User: Here are a target, a TNase-like domain-containing protein from Alphaproteobacteria, and an antibody Fv.

Target: MVLRIIYISLLLTTYVSADIKIRKQNDLYCYDGDTCYVTYKGKNDKVRLLELDTPEISNPKCEQEYALGIDARNFVNNLISEGVSIKFKTEYNRDFFGRILSYIIVDGENVSKKMVSNGLGVIYDRSNKKDWCE

Starting Fv: VH: EVQLQQSGAELVKPGASVKLSCKASGYTFTDYVMHWVKQRPGQGLEWIGLIDPESGFTYYNEKFKTRATLTVDKSSSTAYMQLSSLTSEDSAVYYCARSDPFTPNEYFDVWGTGTTVTVSS VL: QIVLTQSPALMAASPGEKVTITCSVSSSVSTSSLHWYQQKSETSPKPWIYGTSNLASGVPIRFSGSGSGTSYSLTISSLEAEDAATYYCQQYYKLPSTFGGGTKLEIK

In silico complex, binder last:
Amino acid sequence: MVLRIIYISLLLTTYVSADIKIRKQNDLYCYDGDTCYVTYKGKNDKVRLLELDTPEISNPKCEQEYALGIDARNFVNNLISEGVSIKFKTEYNRDFFGRILSYIIVDGENVSKKMVSNGLGVIYDRSNKKDWCE
Amino acid sequence: EVQLQQSGAELVKPGASVKLSCKASGYTFTDYVMHWVKQRPGQGLEWIGLIDPESGFTYYNEKFKTRATLTVDKSSSTAYMQLSSLTSEDSAVYYCARSDPFTPNEYFDVWGTGTTVTVSS
Amino acid sequence: QIVLTQSPALMAASPGEKVTITCSVSSSVSTSSLHWYQQKSETSPKPWIYGTSNLASGVPIRFSGSGSGTSYSLTISSLEAEDAATYYCQQYYKLPSTFGGGTKLEIK
Repeated sequence: MVLRIIYISLLLTTYVSADIKIRKQNDLYCYDGDTCYVTYKGKNDKVRLLELDTPEISNPKCEQEYALGIDARNFVNNLISEGVSIKFKTEYNRDFFGRILSYIIVDGENVSKKMVSNGLGVIYDRSNKKDWCE
Repeated sequence: EVQLQQSGAELVKPGASVKLSCKASGYTFTDYVMHWVKQRPGQGLEWIGLIDPESGFTYYNEKFKTRATLTVDKSSSTAYMQLSSLTSEDSAVYYCARSDPFTPNEYFDVWGTGTTVTVSS
Repeated sequence: QIVLTQSPALMAASPGEKVTITCSVSSSVSTSSLHWYQQKSETSPKPWIYGTSNLASGVPIRFSGSGSGTSYSLTISSLEAEDAATYYCQQYYKLPSTFGGGTKLEIK
């Protein structure tokens, strides 16, 4: 009886839907437009935003890409800092680099969609990479 | 101990070029972005641009883009700024400063010792 | 580009007084991208407050920072003689990064 209740609870967490209260500036922040650090219950992890590719900050192809990368990072961090409700939607999958693949939902809005609609990212497509220098 | 040691004072004539150095020690040189900042006597601070020592990527303030060149030598952990076509308005103290690219704020957590450049005829 | 206007440009205050220095920004920036530096005569600037409210290493707790959007401030709760310096705000929100004109704080 108890084991079935616990198991059903765990099955309902195939996606993480939790309101994360930002207690400190560093509990959730993105160091570029599509990659973030999170601290949750004393554990640090990296999150890669699903369905999003943003201009590169670390190895950009041109000055425009770098500047747009700074803009994208600022935008996503502003959404996080101004948000009341922050939820992760993930199946606990990790990429090759060990990052959690997740959506971030701020006040009911998908961050990846908001970034794309503001011209600060594109839908990630493994076959086509956007050239931010054109 | 993290240090940015800059080259000594320069006295140069108008129209000349100068190449300033900034030697890093006490940290992994390629893990931080290097910035350059100008300070004219009695005045504020003006950002010139940055270089990523890992890739050699540069970004310049448009005001300086035609006359400033940022480079690095990874083997000596040294950043350089060359400034050409000098005028009296280039008389200033020039600082290097580093930032951590893996933070959202990128504040300049270590500053160099400064190099005074004096342009006079 | 984003212009930072500091006020006052020059001030004097007595030890023990509360001091507030302001930085007005021409367009809204994030709190994570607004920083303060202290510079004493003949020395390099030092990081002082980063991300609006975080004290850099070694900065006394009498210092604090606050603000959002276009209005930011640095406060010293009880001025000490060693606090005499020029203070600069910086934005690293949109390139090119820019600094305020500075506030020179003197001891009466």

Where do they meet?

Reply: The site spans a helical stretch of the target from E63 to N78, the loop around S58 and P60, and a region running from Q25 to the strand residues Y29 and Y31. All structures and binding changes here come from a model's predictions, with nothing measured in the lab. Antibody residues are marked heavy or light and numbered sequentially along each chain; unmarked residues are the target's.

User: What does heavy D52->N do? This CDR-H2 aspartate only grazes S58.

Reply: Predicted affinity is higher, and this design becomes the parent sequence. The asparagine hydrogen bonds to the backbone of S58. Its amide can donate a hydrogen bond where a carboxylate cannot, which probably explains the gain.

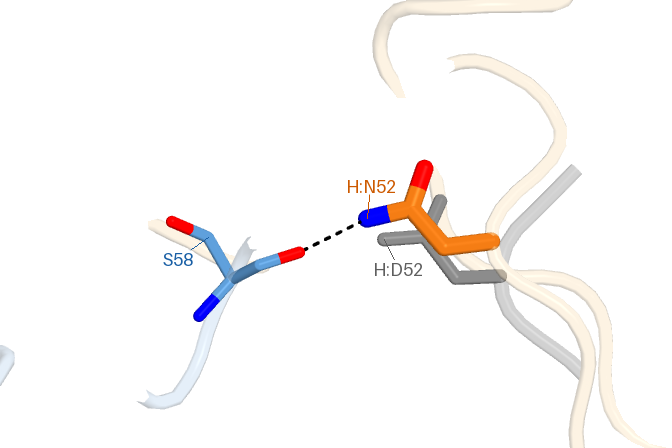
Heavy D52->N beside S58, with the old side chain gray, the new one orange and target residues blue. Here and below, any dashes link polar atoms that lie close in one sampled model; only those that persist from model to model count as bonds in the text.

User: In CDR-H3, heavy P104 rests against Y29. How does heavy P104->D fare?

Reply: Predicted binding is weaker, so the proline stays. The aspartate still meets Y29, and heavy E106 gains packing against R73. These contacts don't explain the loss, though holding a charge against an aromatic ring may be costly.

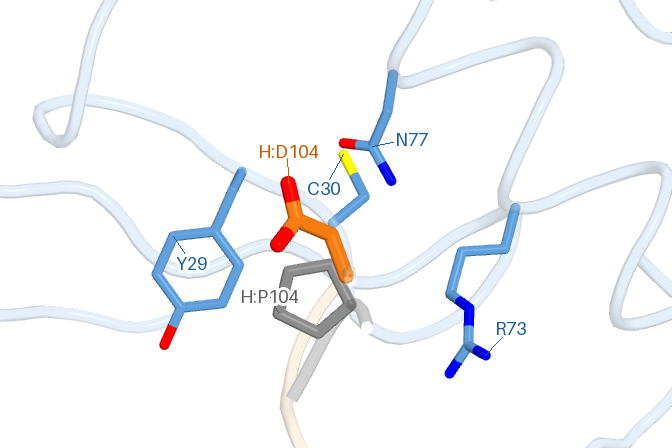
Heavy P104->D with Y29, C30, R73 and N77.

User: What about heavy Y59->K, where the CDR-H2 tyrosine lies against E63 and Y66?

Reply: That design is far less likely to bind, by the model, and is dropped. No reliable pose emerges, so its contacts are unknown. Lysine might seem a natural partner for E63, but the broad ring apparently supplies packing that a flexible, charged chain cannot.

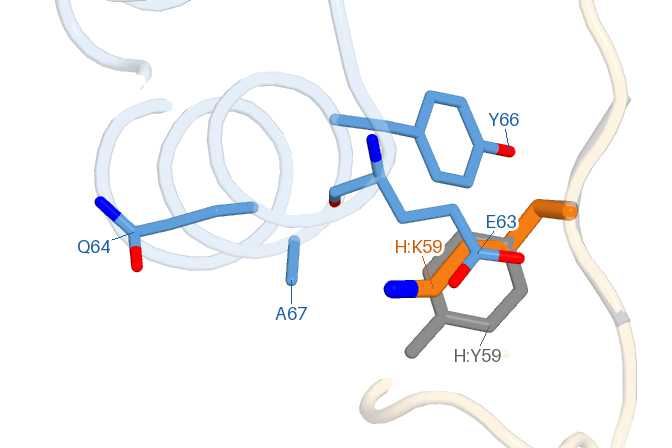
Heavy Y59->K overlaid on the parent's pose, with E63, Q64, Y66 and A67.

User: Light S33, in CDR-L1, just brushes N74. What happens with light S33->L?

Reply: The substitution is predicted to be harmful and is not kept. Leucine packs against N74, and packing also appears between heavy Y59 and A67 and between light K94 and D71. However, the hydrogen bonds from heavy T103 to R73 and from light Y92 to Y66 disappear. The added bulk may nudge neighboring loops out of position.

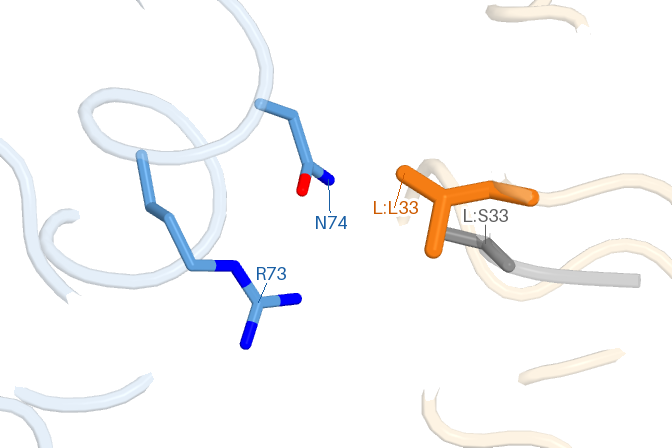
Light S33->L near R73 and N74.

User: Light S30, in the same loop, also has slight contact with N74. And light S30->L?

Reply: Predicted affinity is about the same, leaving the parent sequence unchanged. The leucine settles against N74 and N78. There seems to be room for it, but a hydrocarbon side chain probably gains little from these polar amides.

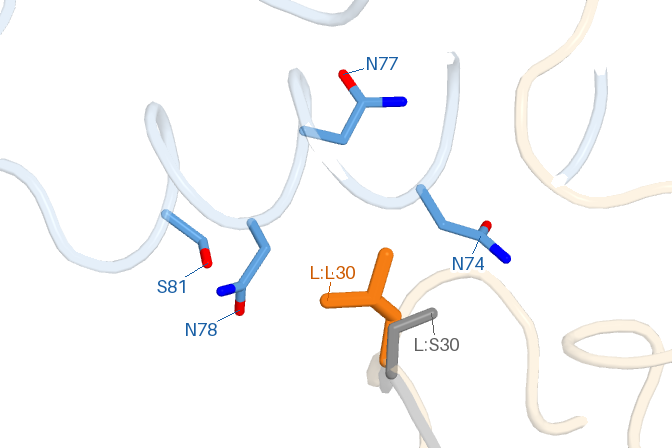
Light S30->L with N74, N77, N78 and S81.

User: In CDR-L3, light Y92 hydrogen bonds to Y66. What follows from light Y92->A?

Reply: It is predicted to weaken binding, so tyrosine is retained. Alanine cannot make that bond and only skims N74. The backbone hydrogen bonds from heavy Y60 to E63 and from heavy T103 to R73 go too, suggesting that the tyrosine helps seat both chains against the helix.

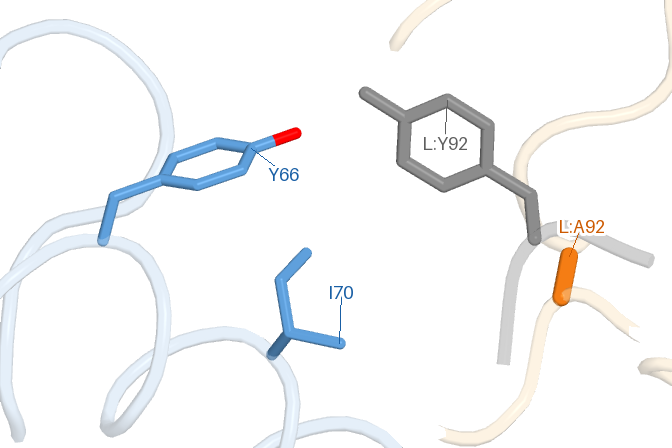
Light Y92->A with Y66 and I70.

User: Heavy T103, in CDR-H3, bonds to R73 through its backbone. How does heavy T103->D compare?

Reply: Predicted affinity is lower, and the design is set aside. The aspartate scarcely reaches R73 and forms no salt bridge, although heavy P104 and heavy E106 now pack against that arginine. The loop may shift, giving up a hydrogen bond while leaving the new charge unpaired.

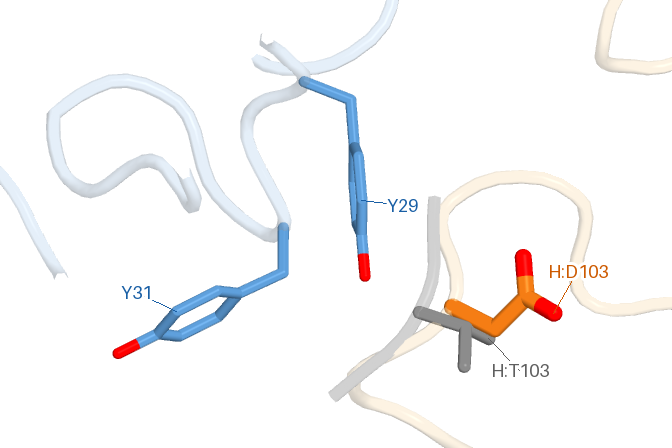
Heavy T103->D near Y29 and Y31.

User: Its neighbor heavy F102 leans on Y31. What is the effect of heavy F102->K?

Reply: It is predicted to be harmless but no help, so the parent sequence keeps phenylalanine. Lysine makes only glancing contact with Y29, Y31 and Y37, while heavy E106 gains packing on R73. The ring contact with Y31 therefore looks dispensable, or at least easily offset.

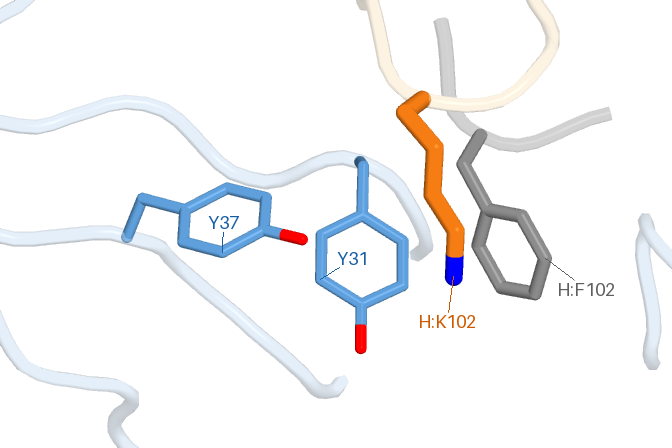
Heavy F102->K with Y31 and Y37.

User: Light L95, in CDR-L3, sits against Y66 and A67. What does light L95->F do?

Reply: Predicted binding is much weaker, and leucine stays. The phenylalanine still touches Y66 but meets I70 in place of A67. Both side chains are hydrophobic, so shape is the likely issue: a branched leucine can nestle near the small A67, where a larger, rigid ring may not fit.

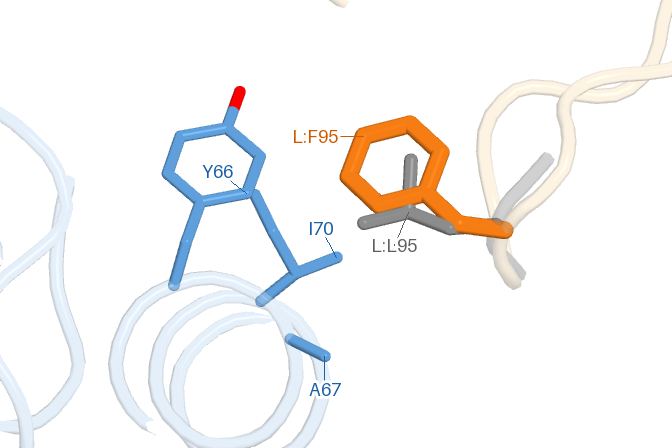
Light L95->F with Y66, A67 and I70.

User: Light S32, in CDR-L1, has no consistent contact with the target. What about light S32->R?

Reply: This is predicted to strengthen binding, and it joins heavy D52->N in the parent sequence. The arginine packs against N77 and hydrogen bonds to both the N77 backbone and N78. Light Y93 picks up a hydrogen bond to N78 as well. Arginine's length and hydrogen bond donors probably let it engage a polar patch beyond serine's reach.

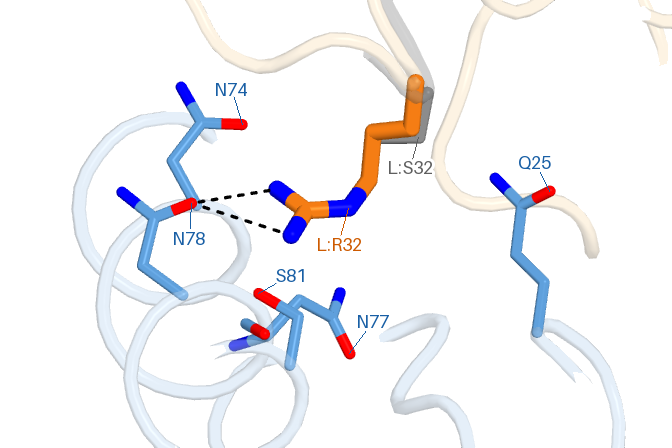
Light S32->R with Q25, N74, N77, N78 and S81.

User: In CDR-H2, heavy F57 contacts P60, C62, E63 and Y66. How does heavy F57->L turn out?

Reply: By the model, the design is much less likely to bind, and it is discarded. The complex has no dependable pose from which to read contacts. Phenylalanine spans the junction of the target's loop and helix, and leucine is presumably too small and the wrong shape to cover it.

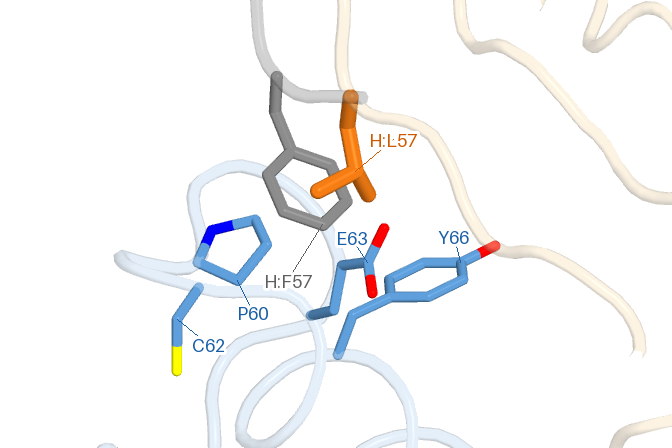
Heavy F57->L with P60, C62, E63 and Y66.

User: What happens with heavy P104->G, replacing the proline that lies against Y29?

Reply: Predicted affinity is higher, and the glycine is carried into the parent sequence. Its backbone hydrogen bonds to R73, while heavy T103 loses its bond to that residue. Light R32 now packs on Y29 and hydrogen bonds to N26, and the backbone of light G51 bonds to Q25. Removing the proline ring plausibly frees the loop and opens space for the light chain to approach.

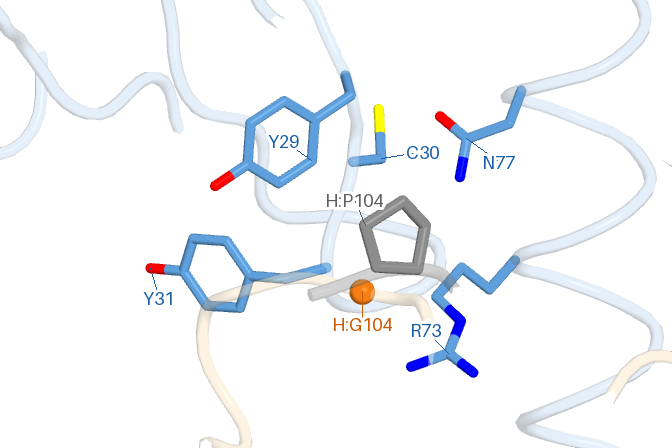
Heavy P104->G with Y29, C30, Y31, R73 and N77.

User: Heavy L50, in CDR-H2, packs against Y66. And heavy L50->F?

Reply: Predicted binding is weaker, so leucine remains. The ring still packs against Y66, but other contacts rearrange. Heavy F102 switches a backbone hydrogen bond from Y29 to Y37 and gains contact with S58. Light R32 loses its packing on N77, and light G51 its bond to Q25. The extra bulk may tilt the antibody on the site.

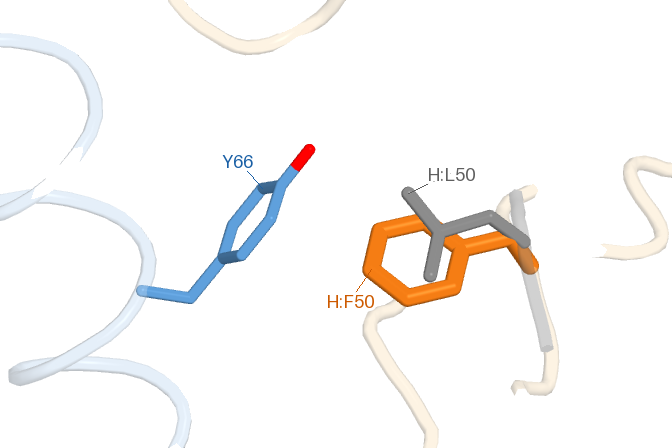
Heavy L50->F beside Y66.

User: Light Y93, in CDR-L3, packs on N74, bonds to it through the backbone, and hydrogen bonds to N78. What does light Y93->L do?

Reply: The substitution is predicted to be harmful and is left out. Leucine preserves both interactions with N74, and light Y92 adds a backbone hydrogen bond there, but the bond to N78 is gone. That points to the tyrosine's hydroxyl as the useful feature.

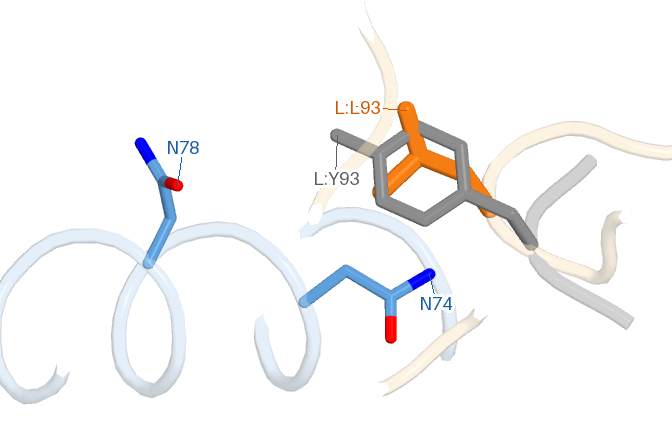
Light Y93->L with N74 and N78.

User: Heavy G104 bonds to R73 through its backbone. How does heavy G104->L fare?

Reply: Predicted affinity is far lower, so glycine stays. Leucine packs against Y29 and N77. Light R32 loses its contacts with Y29 and N26 and bonds to N78 instead, while light G51 releases Q25. The leucine seems to take space the arginine was using. Since proline also trails glycine in the predictions, and aspartate trails proline, this position appears best left without a side chain.

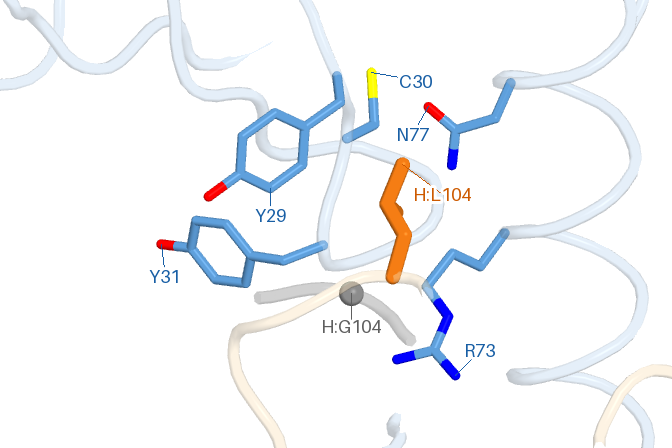
Heavy G104->L with Y29, C30, Y31, R73 and N77.

User: Which design is best overall?

Reply: The one combining heavy D52->N, heavy P104->G and light S32->R. Its predicted binding is much stronger than the starting antibody's, and the model is confident in its interface.

Final Fv: VH: EVQLQQSGAELVKPGASVKLSCKASGYTFTDYVMHWVKQRPGQGLEWIGLINPESGFTYYNEKFKTRATLTVDKSSSTAYMQLSSLTSEDSAVYYCARSDPFTGNEYFDVWGTGTTVTVSS VL: QIVLTQSPALMAASPGEKVTITCSVSSSVSTRSLHWYQQKSETSPKPWIYGTSNLASGVPIRFSGSGSGTSYSLTISSLEAEDAATYYCQQYYKLPSTFGGGTKLEIK

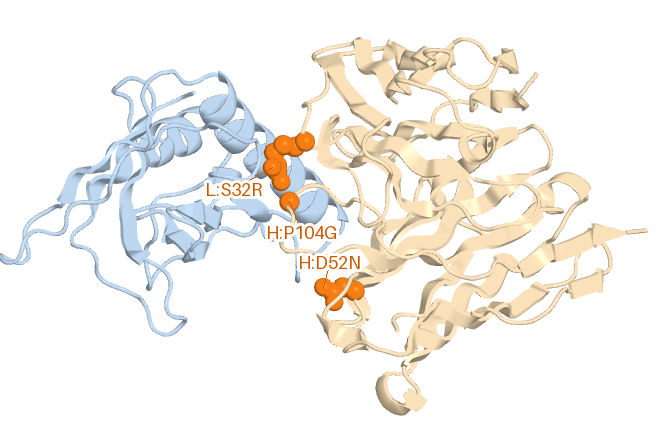
The whole final complex, with the target pale blue, the antibody pale orange and the side chains that differ from the start as orange spheres.

User: What does this target want from a binder?

Reply: The predictions favor a closely fitted core around Y66, with aromatic rings at heavy 57 and heavy 59 and leucines at heavy 50 and light 95. The neighboring E63 is held by a salt bridge from heavy K65 and a backbone hydrogen bond from heavy Y60, though neither position is varied here.

Around that core, they favor hydrogen bonding: asparagine at heavy 52 for the S58 backbone, tyrosine at light 92 for Y66, and tyrosine at light 93 for N78. Arginine at light 32 reaches N26, Y29 and N77, apparently helped by glycine at heavy 104, whose backbone joins heavy E106 in engaging R73. Light 30 tolerates leucine and heavy 102 tolerates lysine, with no predicted gain.

The changes to avoid, by the model, are replacing the core rings with leucine or lysine, enlarging the core leucines to phenylalanine, losing either CDR-L3 tyrosine, putting aspartate at heavy 103 or heavy 104, and adding bulk at light 33 or, above all, heavy 104.